# Changes to a minibinder against an IraD/Gp25-like protein

The surface covered by the binder consisted of one face of a target helix and a neighbouring strand, with hydrophobic side chains lying among charged and polar ones. The target was an IraD/Gp25-like domain-containing protein from a Hydrogenophaga species, and the binder was a helical minibinder of 65 residues. Structures and binding outcomes alike were computed, and nothing was measured.

Target sequence: MLNDRAARLATDVDDIHQEVLLVLYTPLGADIHRPDFGCEWWQWIDSPINYARPHIVRAVVSAIERWVIRIELVRVVLTQRDDNNYASKDLLVEWKFADGVAEQIFSSNVRLDDLLASLGVITQ

Starting binder: QSPKELLEELIELAKNHPGAKKIIYQAIIDMYKSVEELEEFMRENADVFDEETPEELMEEFEEKL

In silico complex, binder last:
């Protein structure tokens, strides 16, 4: 039997992971009750990494700061796995709880090409 | 979108989100290959910056080096 406090923390961390993924996964306008909810990072997925990085970081920081209010961002890093494939971009988001419940830094690692492919399936 | 317009958006975002300022400044710094290139760009676009921003960017760039 797990400690109740440890189980609640694990649930809170998973909830934040889901919130981050949801805001990145949602195109603007897709939520008809919140048309400004989401993030517009996909415009730069096929661009060279040095061109894309400031645009994607801007879009991601803006969306998370607006919609995932329970966290403070610590670091946002964009990398490219394959020099010959611009779409092979990974996004690392490091965050901590804004209210100081835990001082630990957590991370969400997102393969942007996988996320884009999932978006195309859902919007069929 | 021009590089100047992107810079204006990044500066405004940093002002509105002080907790994310370092992340945003790092993205700006990553656009440039050297301190000299960043200084030239800041000089050419001085109308975008408030009084404190150029010093803060230079400090972050020097820490990166």
């Amino acid at each position: 039997m797990l400690n109740d406090r440890a189980a609640r923390l694990a649930t809170d961390v998973d909830d934040i992971h889901q919130e981050v993924l949801l805001v990145l996964y949602t195109p603007l306008g897709a939520d008809i009750h919140r048309p400004d909810f989401g993030c517009e990072w996909w415009q730069w997925i096929d661009s060279p990494i040095n061109y894309a990085r400031p645009h994607i970081v801007r879009a991601v920081v803006s969306a998370i700061e607006r919609w995932v209010i329970r966290i403070e961002l610590v670091r946002v890093v964009l990398t490219q796995r394959d020099d010959n494939n611009y779409a092979s971009k990974d996004l690392l988001v490091e965050w901590k709880f804004a209210d100081g419940v835990a001082e630990q830094i957590f991370s969400s690692n997102v393969r942007l090409d996988d996320l884009l492919a999932s978006l195309g399936v859902i919007t069929q | 979108q021009s590089p100047k317009e992107l810079l204006e958006e990044l500066i405004e975002l940093a002002k509105n989100h002080p907790g994310a300022k370092k992340i945003i400044y790092q993205a700006i710094i990553d656009m440039y290959k050297s301190v000299e290139e960043l200084e030239e760009f800041m000089r050419e676009n001085a109308d975008v910056f408030d009084e404190e921003t150029p010093e803060e960017l230079m400090e972050e760039f020097e820490e990166k080096l």

Binder helix 1 laid L6, E9, L10 and L13 along the target helix, between P54 and S62. In the following loop, H17 and A20 met target E65. Binder helix 2 reached the target strand with I23 and the target helix with I24, A27, D30 and M31. Each step was made on the template, meaning the best design up to that point.

## Step 1: L10Y

Adding L10Y to the binder was predicted to make binding much weaker. L10, in helix 1, had rested against target R58, and the tyrosine variant could not be placed reliably on the target. The larger, rigid ring probably did not fit between the helices. The starting design remained the template.

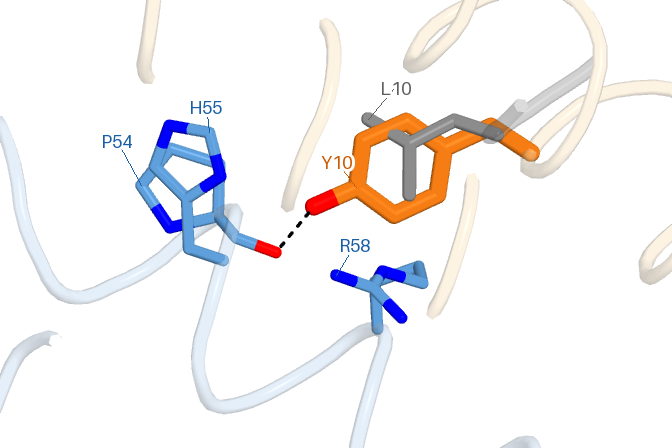
L10Y near target P54, H55 and R58, with the old side chain gray, the new one orange and target residues blue. Each close-up shows one of several predicted models, with close polar atoms joined by dashes; the description keeps to bonds found in a majority of the models.

## Step 2: Y32F

Once Y32F was introduced, the design became a tighter binder in the model. Neither residue at this loop position had a steady target contact, and binder A20 and D30 loosened their contacts with target E65 and R53, respectively. These shifts did not explain the gain, though removing the hydroxyl may have helped the binder's own packing. Y32F entered the template.

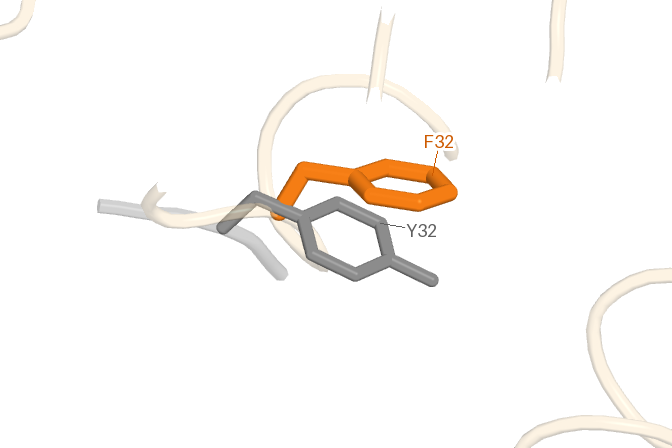
Y32F, with no target residue close enough to be drawn.

## Step 3: E9M

After E9M, the predicted affinity was lower. E9, in helix 1, had lain against target R58 and formed a salt bridge with it. Methionine kept the contact without the bridge, and binder L6 lost a contact it had with R58 in the template. A hydrophobic side chain may have suited this polar spot poorly, so charge was not necessarily the cause. The change was dropped.

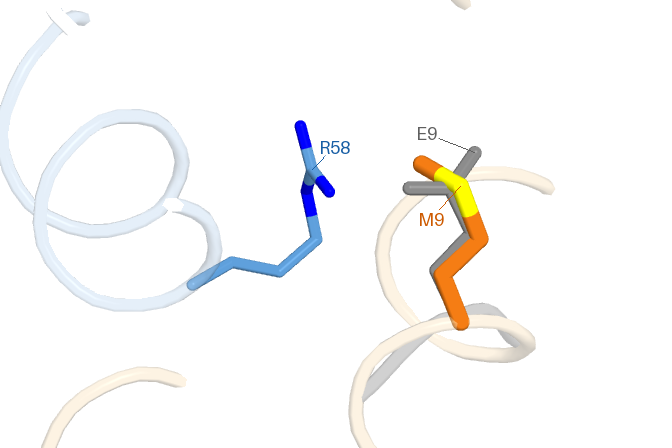
E9M beside target R58.

## Step 4: E8K+A20S

E8K+A20S was expected to strengthen the complex. In the loop, A20 had only grazed target V61 and E65, whereas the serine formed a hydrogen bond to E65. Binder H17 lost its own hydrogen bond to E65, and L6 lost contact with target R58. Position 8, in helix 1, had no steady target contact before or after. Pairing a hydroxyl with the carboxylate was a plausible source of the gain, but neither change was tried alone. Both were carried forward.

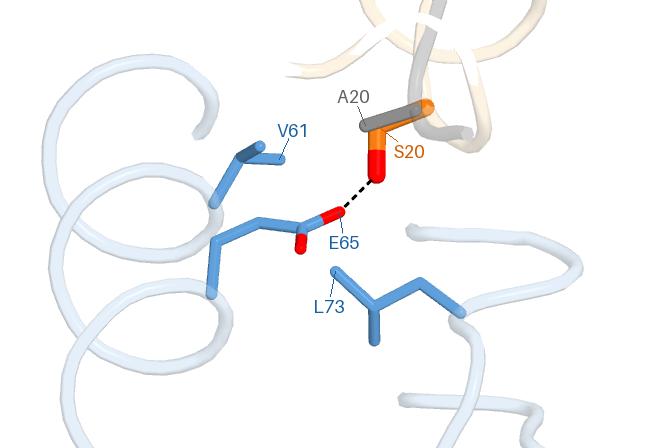
A20S with target V61, E65 and L73.

## Step 5: L7I

Relative to the template, L7I made the design a better predicted binder. This helix 1 position had no lasting contact with the target as either leucine or isoleucine, so the contacts offered no explanation. The template now carried L7I+E8K+A20S+Y32F.

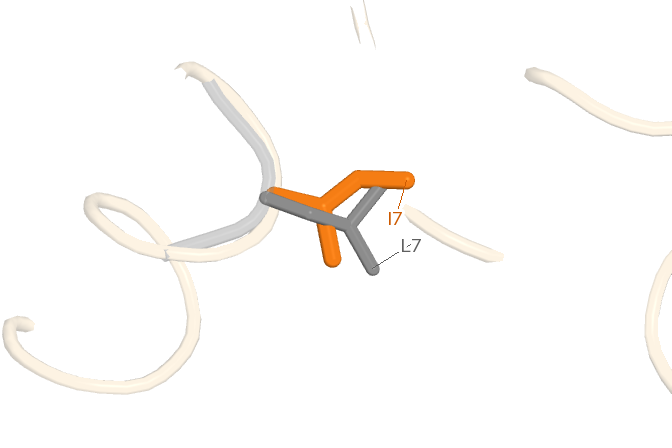
L7I, with no target residue near enough to show.

## Step 6: H17Y

Adding H17Y made little difference to predicted binding. Tyrosine leaned on target E65 from the loop, as histidine had. With S20 supplying the hydrogen bond, either ring was apparently adequate here. The template kept H17.

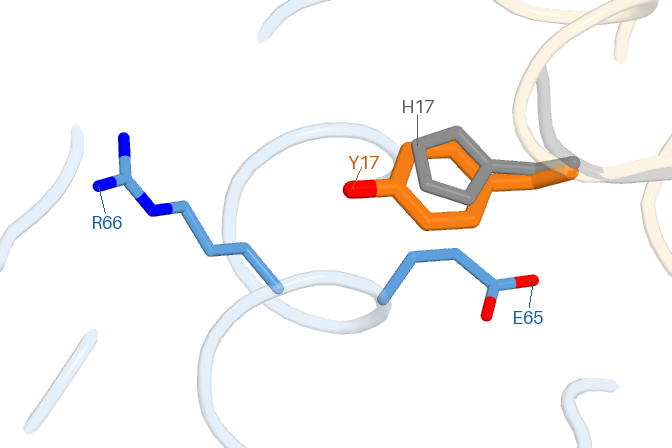
H17Y beside target E65 and R66.

## Step 7: L6Q+D30T

Once L6Q+D30T was introduced, the design became a far weaker binder in the prediction. L6, in helix 1, had covered target P54 and H55, while D30, in helix 2, had only brushed R53. The variant had no dependable bound structure. Replacing leucine with a polar amide against two rings seemed the likelier cause, but the changes were not separated. Neither was kept.

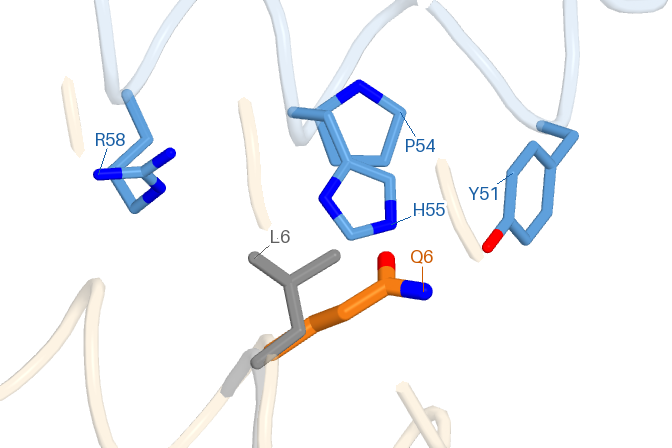
L6Q, laid onto the earlier design's pose, with target Y51, P54, H55 and R58.

## Step 8: E9A+I24F

After E9A+I24F, the computed affinity was much lower. E9 had paired with target R58, and I24, in helix 2, had sat against target V61. The variant's position on the target was uncertain. Alanine could not form the salt bridge, and phenylalanine may have crowded a close aliphatic contact, so either or both could have been responsible. The pair was discarded.

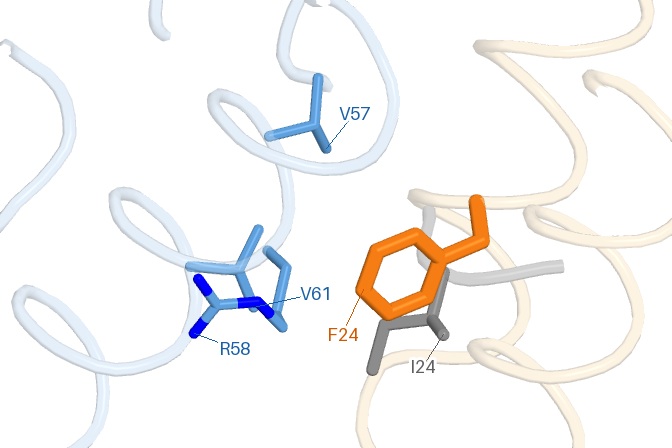
I24F with target V57, R58 and V61.

## Step 9: E9K+A27I

E9K+A27I was expected to weaken the complex greatly. In the template, E9 bridged to target R58, and the methyl group of A27, in helix 2, met target V57. No reliable binding arrangement emerged for the variant. Repulsion between lysine and arginine was one possible cause and added bulk at position 27 another, and this step could not distinguish them. The template was unchanged.

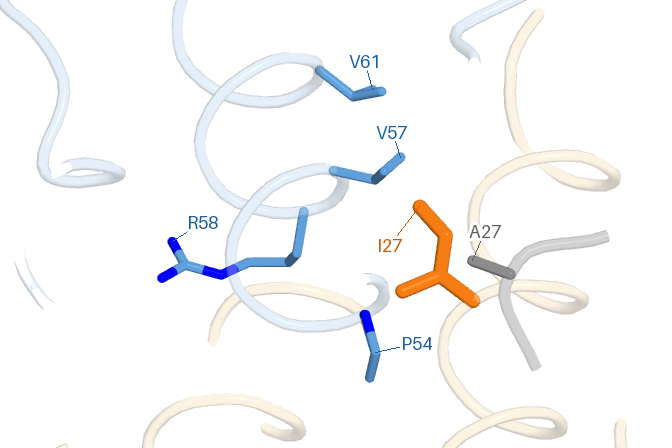
A27I with target P54, V57, R58 and V61.

## Step 10: G19S

Relative to the template, G19S gave a roughly equivalent binder in the model. The loop glycine had made only glancing contact with target L73, while serine settled against target E72. The new contact brought no evident benefit, and G19 was retained.

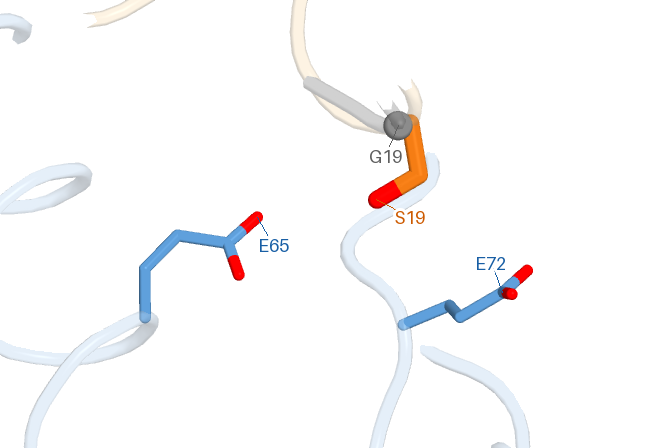
G19S near target E65 and E72.

## Step 11: H17Y+I23L

Adding H17Y+I23L was predicted to make binding much weaker. Y17 preserved the contact with target E65. In helix 2, however, I23 had spanned target L73, V74, R75 and V76, and leucine reached only L73. Since H17Y alone had been neutral, the loss pointed to I23L. Isoleucine branches closer to the backbone than leucine does, and that shape probably let it lie along the strand in a way that equal size and similar hydrophobicity could not replace. Both changes were dropped.

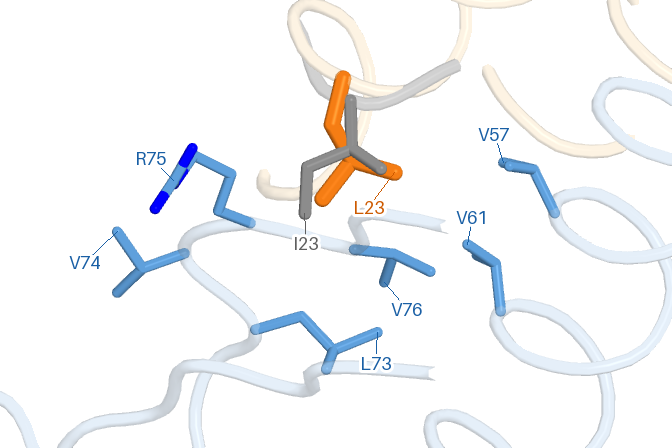
I23L with target V57, V61, L73, V74, R75 and V76.

## Step 12: A27I

Once A27I was introduced alone, the design became a far weaker predicted binder. Isoleucine kept the contact with target V57 and added one with P54, but binder E9 and L13 lost their packing against target R58, and I24 parted from target V61. The larger side chain appeared to wedge the helices apart, gaining a local contact at the expense of the wider interface. A27 stayed.

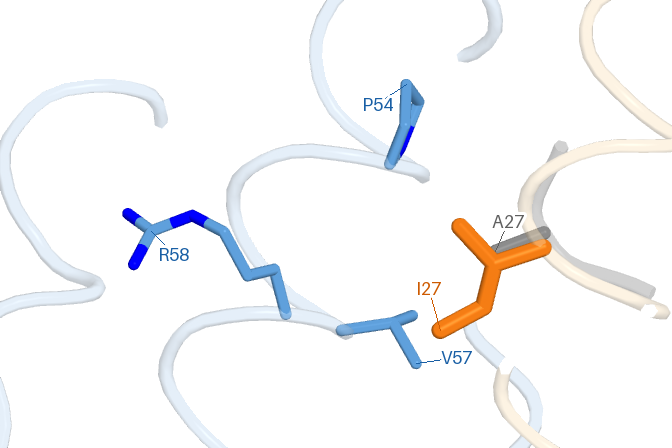
A27I beside target P54, V57 and R58.

## Step 13: E63A

After E63A, the modelled affinity was about the same. Position 63 lay in binder helix 4 and had no steady target contact with either side chain, consistent with the lack of effect. The change was not adopted.

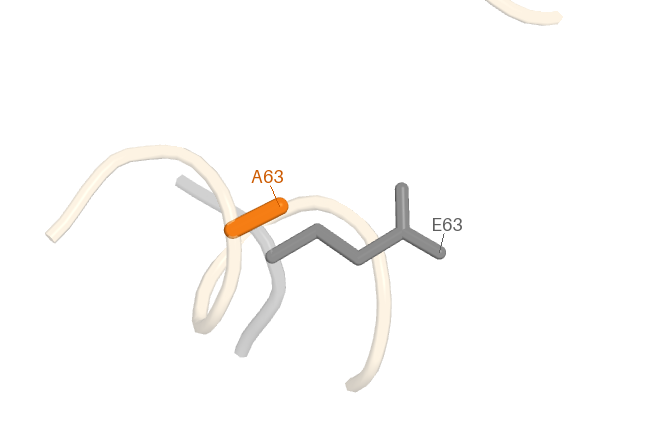
E63A, with no target residue within drawing range.

## Step 14: A27K

A27K was expected to weaken the complex severely. With lysine replacing the alanine that faced target V57, the binder could no longer be positioned with confidence. A long, charged side chain was probably hard to accommodate in a tight, nonpolar space, despite its flexibility. The template kept alanine.

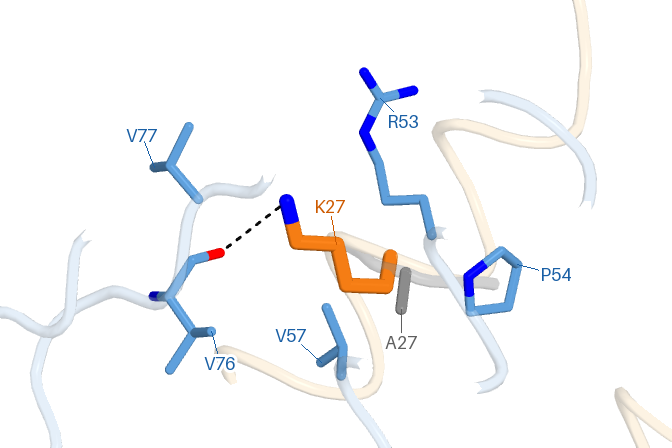
A27K with target R53, P54, V57, V76 and V77.

## Step 15: H17Y+G19S

Relative to the template, H17Y+G19S produced a comparable predicted binder. Y17 lay against target E65 and S19 against target E72, as each had separately. Combining the two neutral loop changes revealed no joint benefit, and neither was kept.

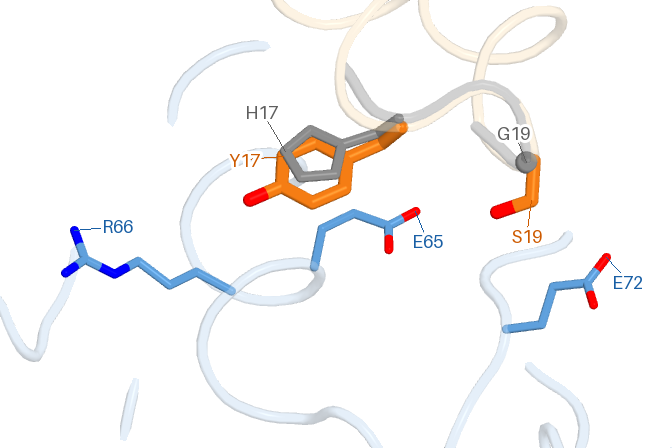
H17Y+G19S with target E65, R66 and E72.

## Step 16: H17Y+E63A

Adding H17Y+E63A left computed binding essentially no different. The ring at position 17 still met target E65, and A63 formed no steady target contact. The result matched those of the single changes, and the template stood.

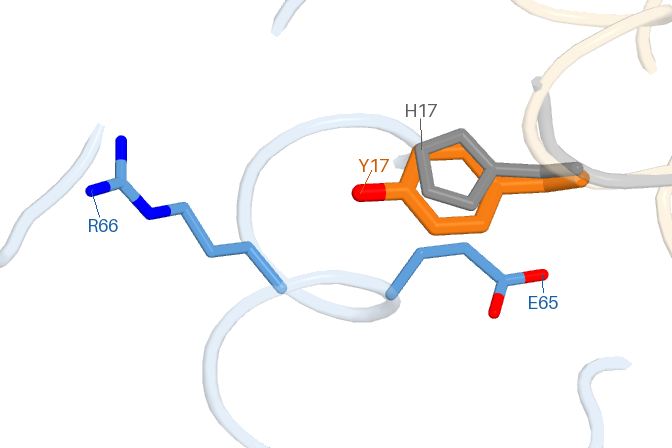
H17Y near target E65 and R66.

## Step 17: A27Y

Once A27Y was introduced, the design became a much weaker binder in the model. Alanine had fitted against target V57, but the tyrosine variant gave no trustworthy placement. Branched, charged and aromatic replacements had now all fared badly, suggesting that size was their shared problem. The change was rejected.

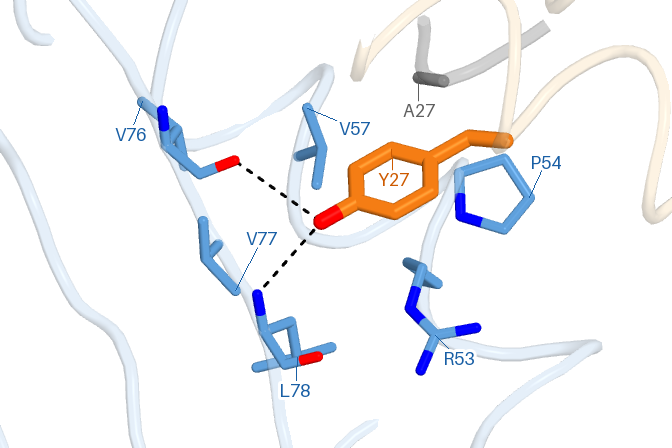
A27Y with target R53, P54, V57, V76, V77 and L78.

## Step 18: H17Y+R43N

After H17Y+R43N, the predicted affinity was about the same. Y17 again maintained the contact with target E65. Position 43, in binder helix 3, did not steadily engage the target as arginine or asparagine, so its charge seemed dispensable. Neither change was carried forward.

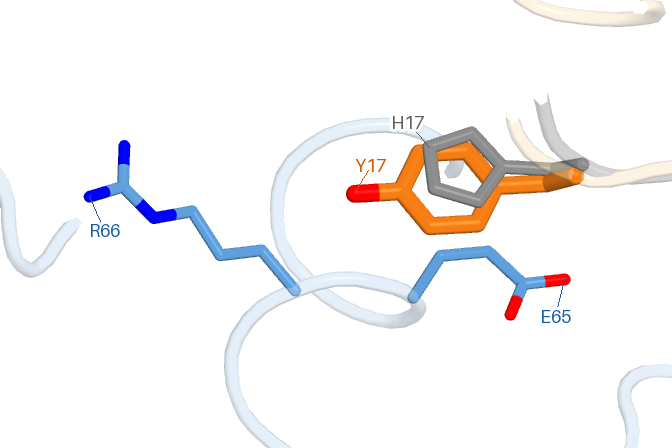
H17Y alongside target E65 and R66.

## Step 19: E9Q

E9Q was expected to leave the strength of the complex about unchanged. Glutamine lost the salt bridge to target R58 but still rested against that residue. Methionine had also lost the bridge and had fared worse, although on an earlier template. The comparison suggested that a polar side chain of glutamate's shape mattered more than the charge itself. E9 was retained.

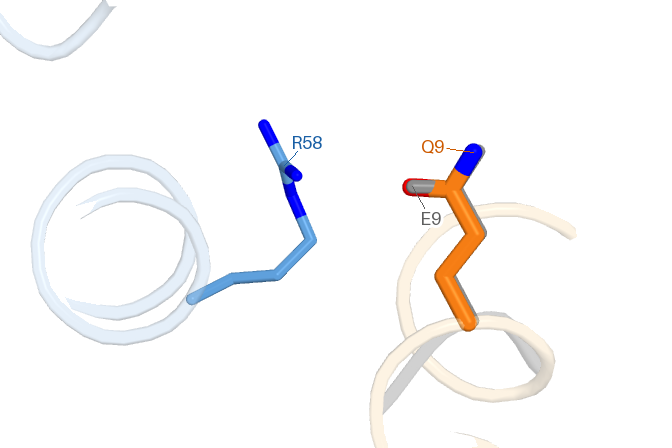
E9Q beside target R58.

## The best design and what the predictions favored

The best design was the template established in step 5, carrying L7I+E8K+A20S+Y32F. It was predicted to bind far better than the starting design, and its interface was modelled with confidence.

Final binder: QSPKELIKELIELAKNHPGSKKIIYQAIIDMFKSVEELEEFMRENADVFDEETPEELMEEFEEKL

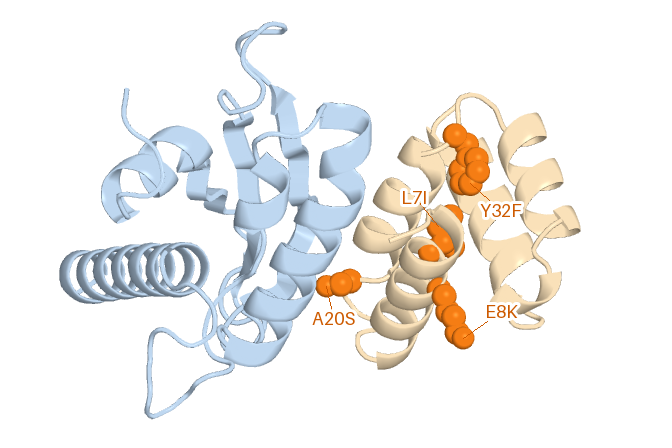
The whole final complex, with the target pale blue, the binder pale orange and the side chains that differ from the start as orange spheres.

The predictions favored an aliphatic binder face against the target helix: L6 on P54 and H55, L10 on R58, L13 across R58, V61 and S62, and I24 on V61. Binder Q1 and M31 also met target H55 and P54, respectively, but like L13 they were never varied. The clearest preferences were for a small alanine at position 27, opposite target V57, and for isoleucine at position 23, along the target strand.

Around that core, the favored residues were polar: glutamate or glutamine at position 9 beside target R58, and serine at position 20 bonding to target E65, although the serine's benefit was seen only together with E8K. Position 17 accepted histidine or tyrosine, and position 19 glycine or serine. The gains from L7I and Y32F showed that conservative changes outside the direct contacts were also worth exploring.

The predictions argued against extra bulk at positions 10 and 27, leucine at 23 and methionine at 9. Less certainly, because they appeared only in paired changes, they also argued against a polar residue at 6 and an aromatic ring at 24. In these models, the target favored closely fitted hydrophobic side chains at the centre, with polar partners for R58 and E65 alongside.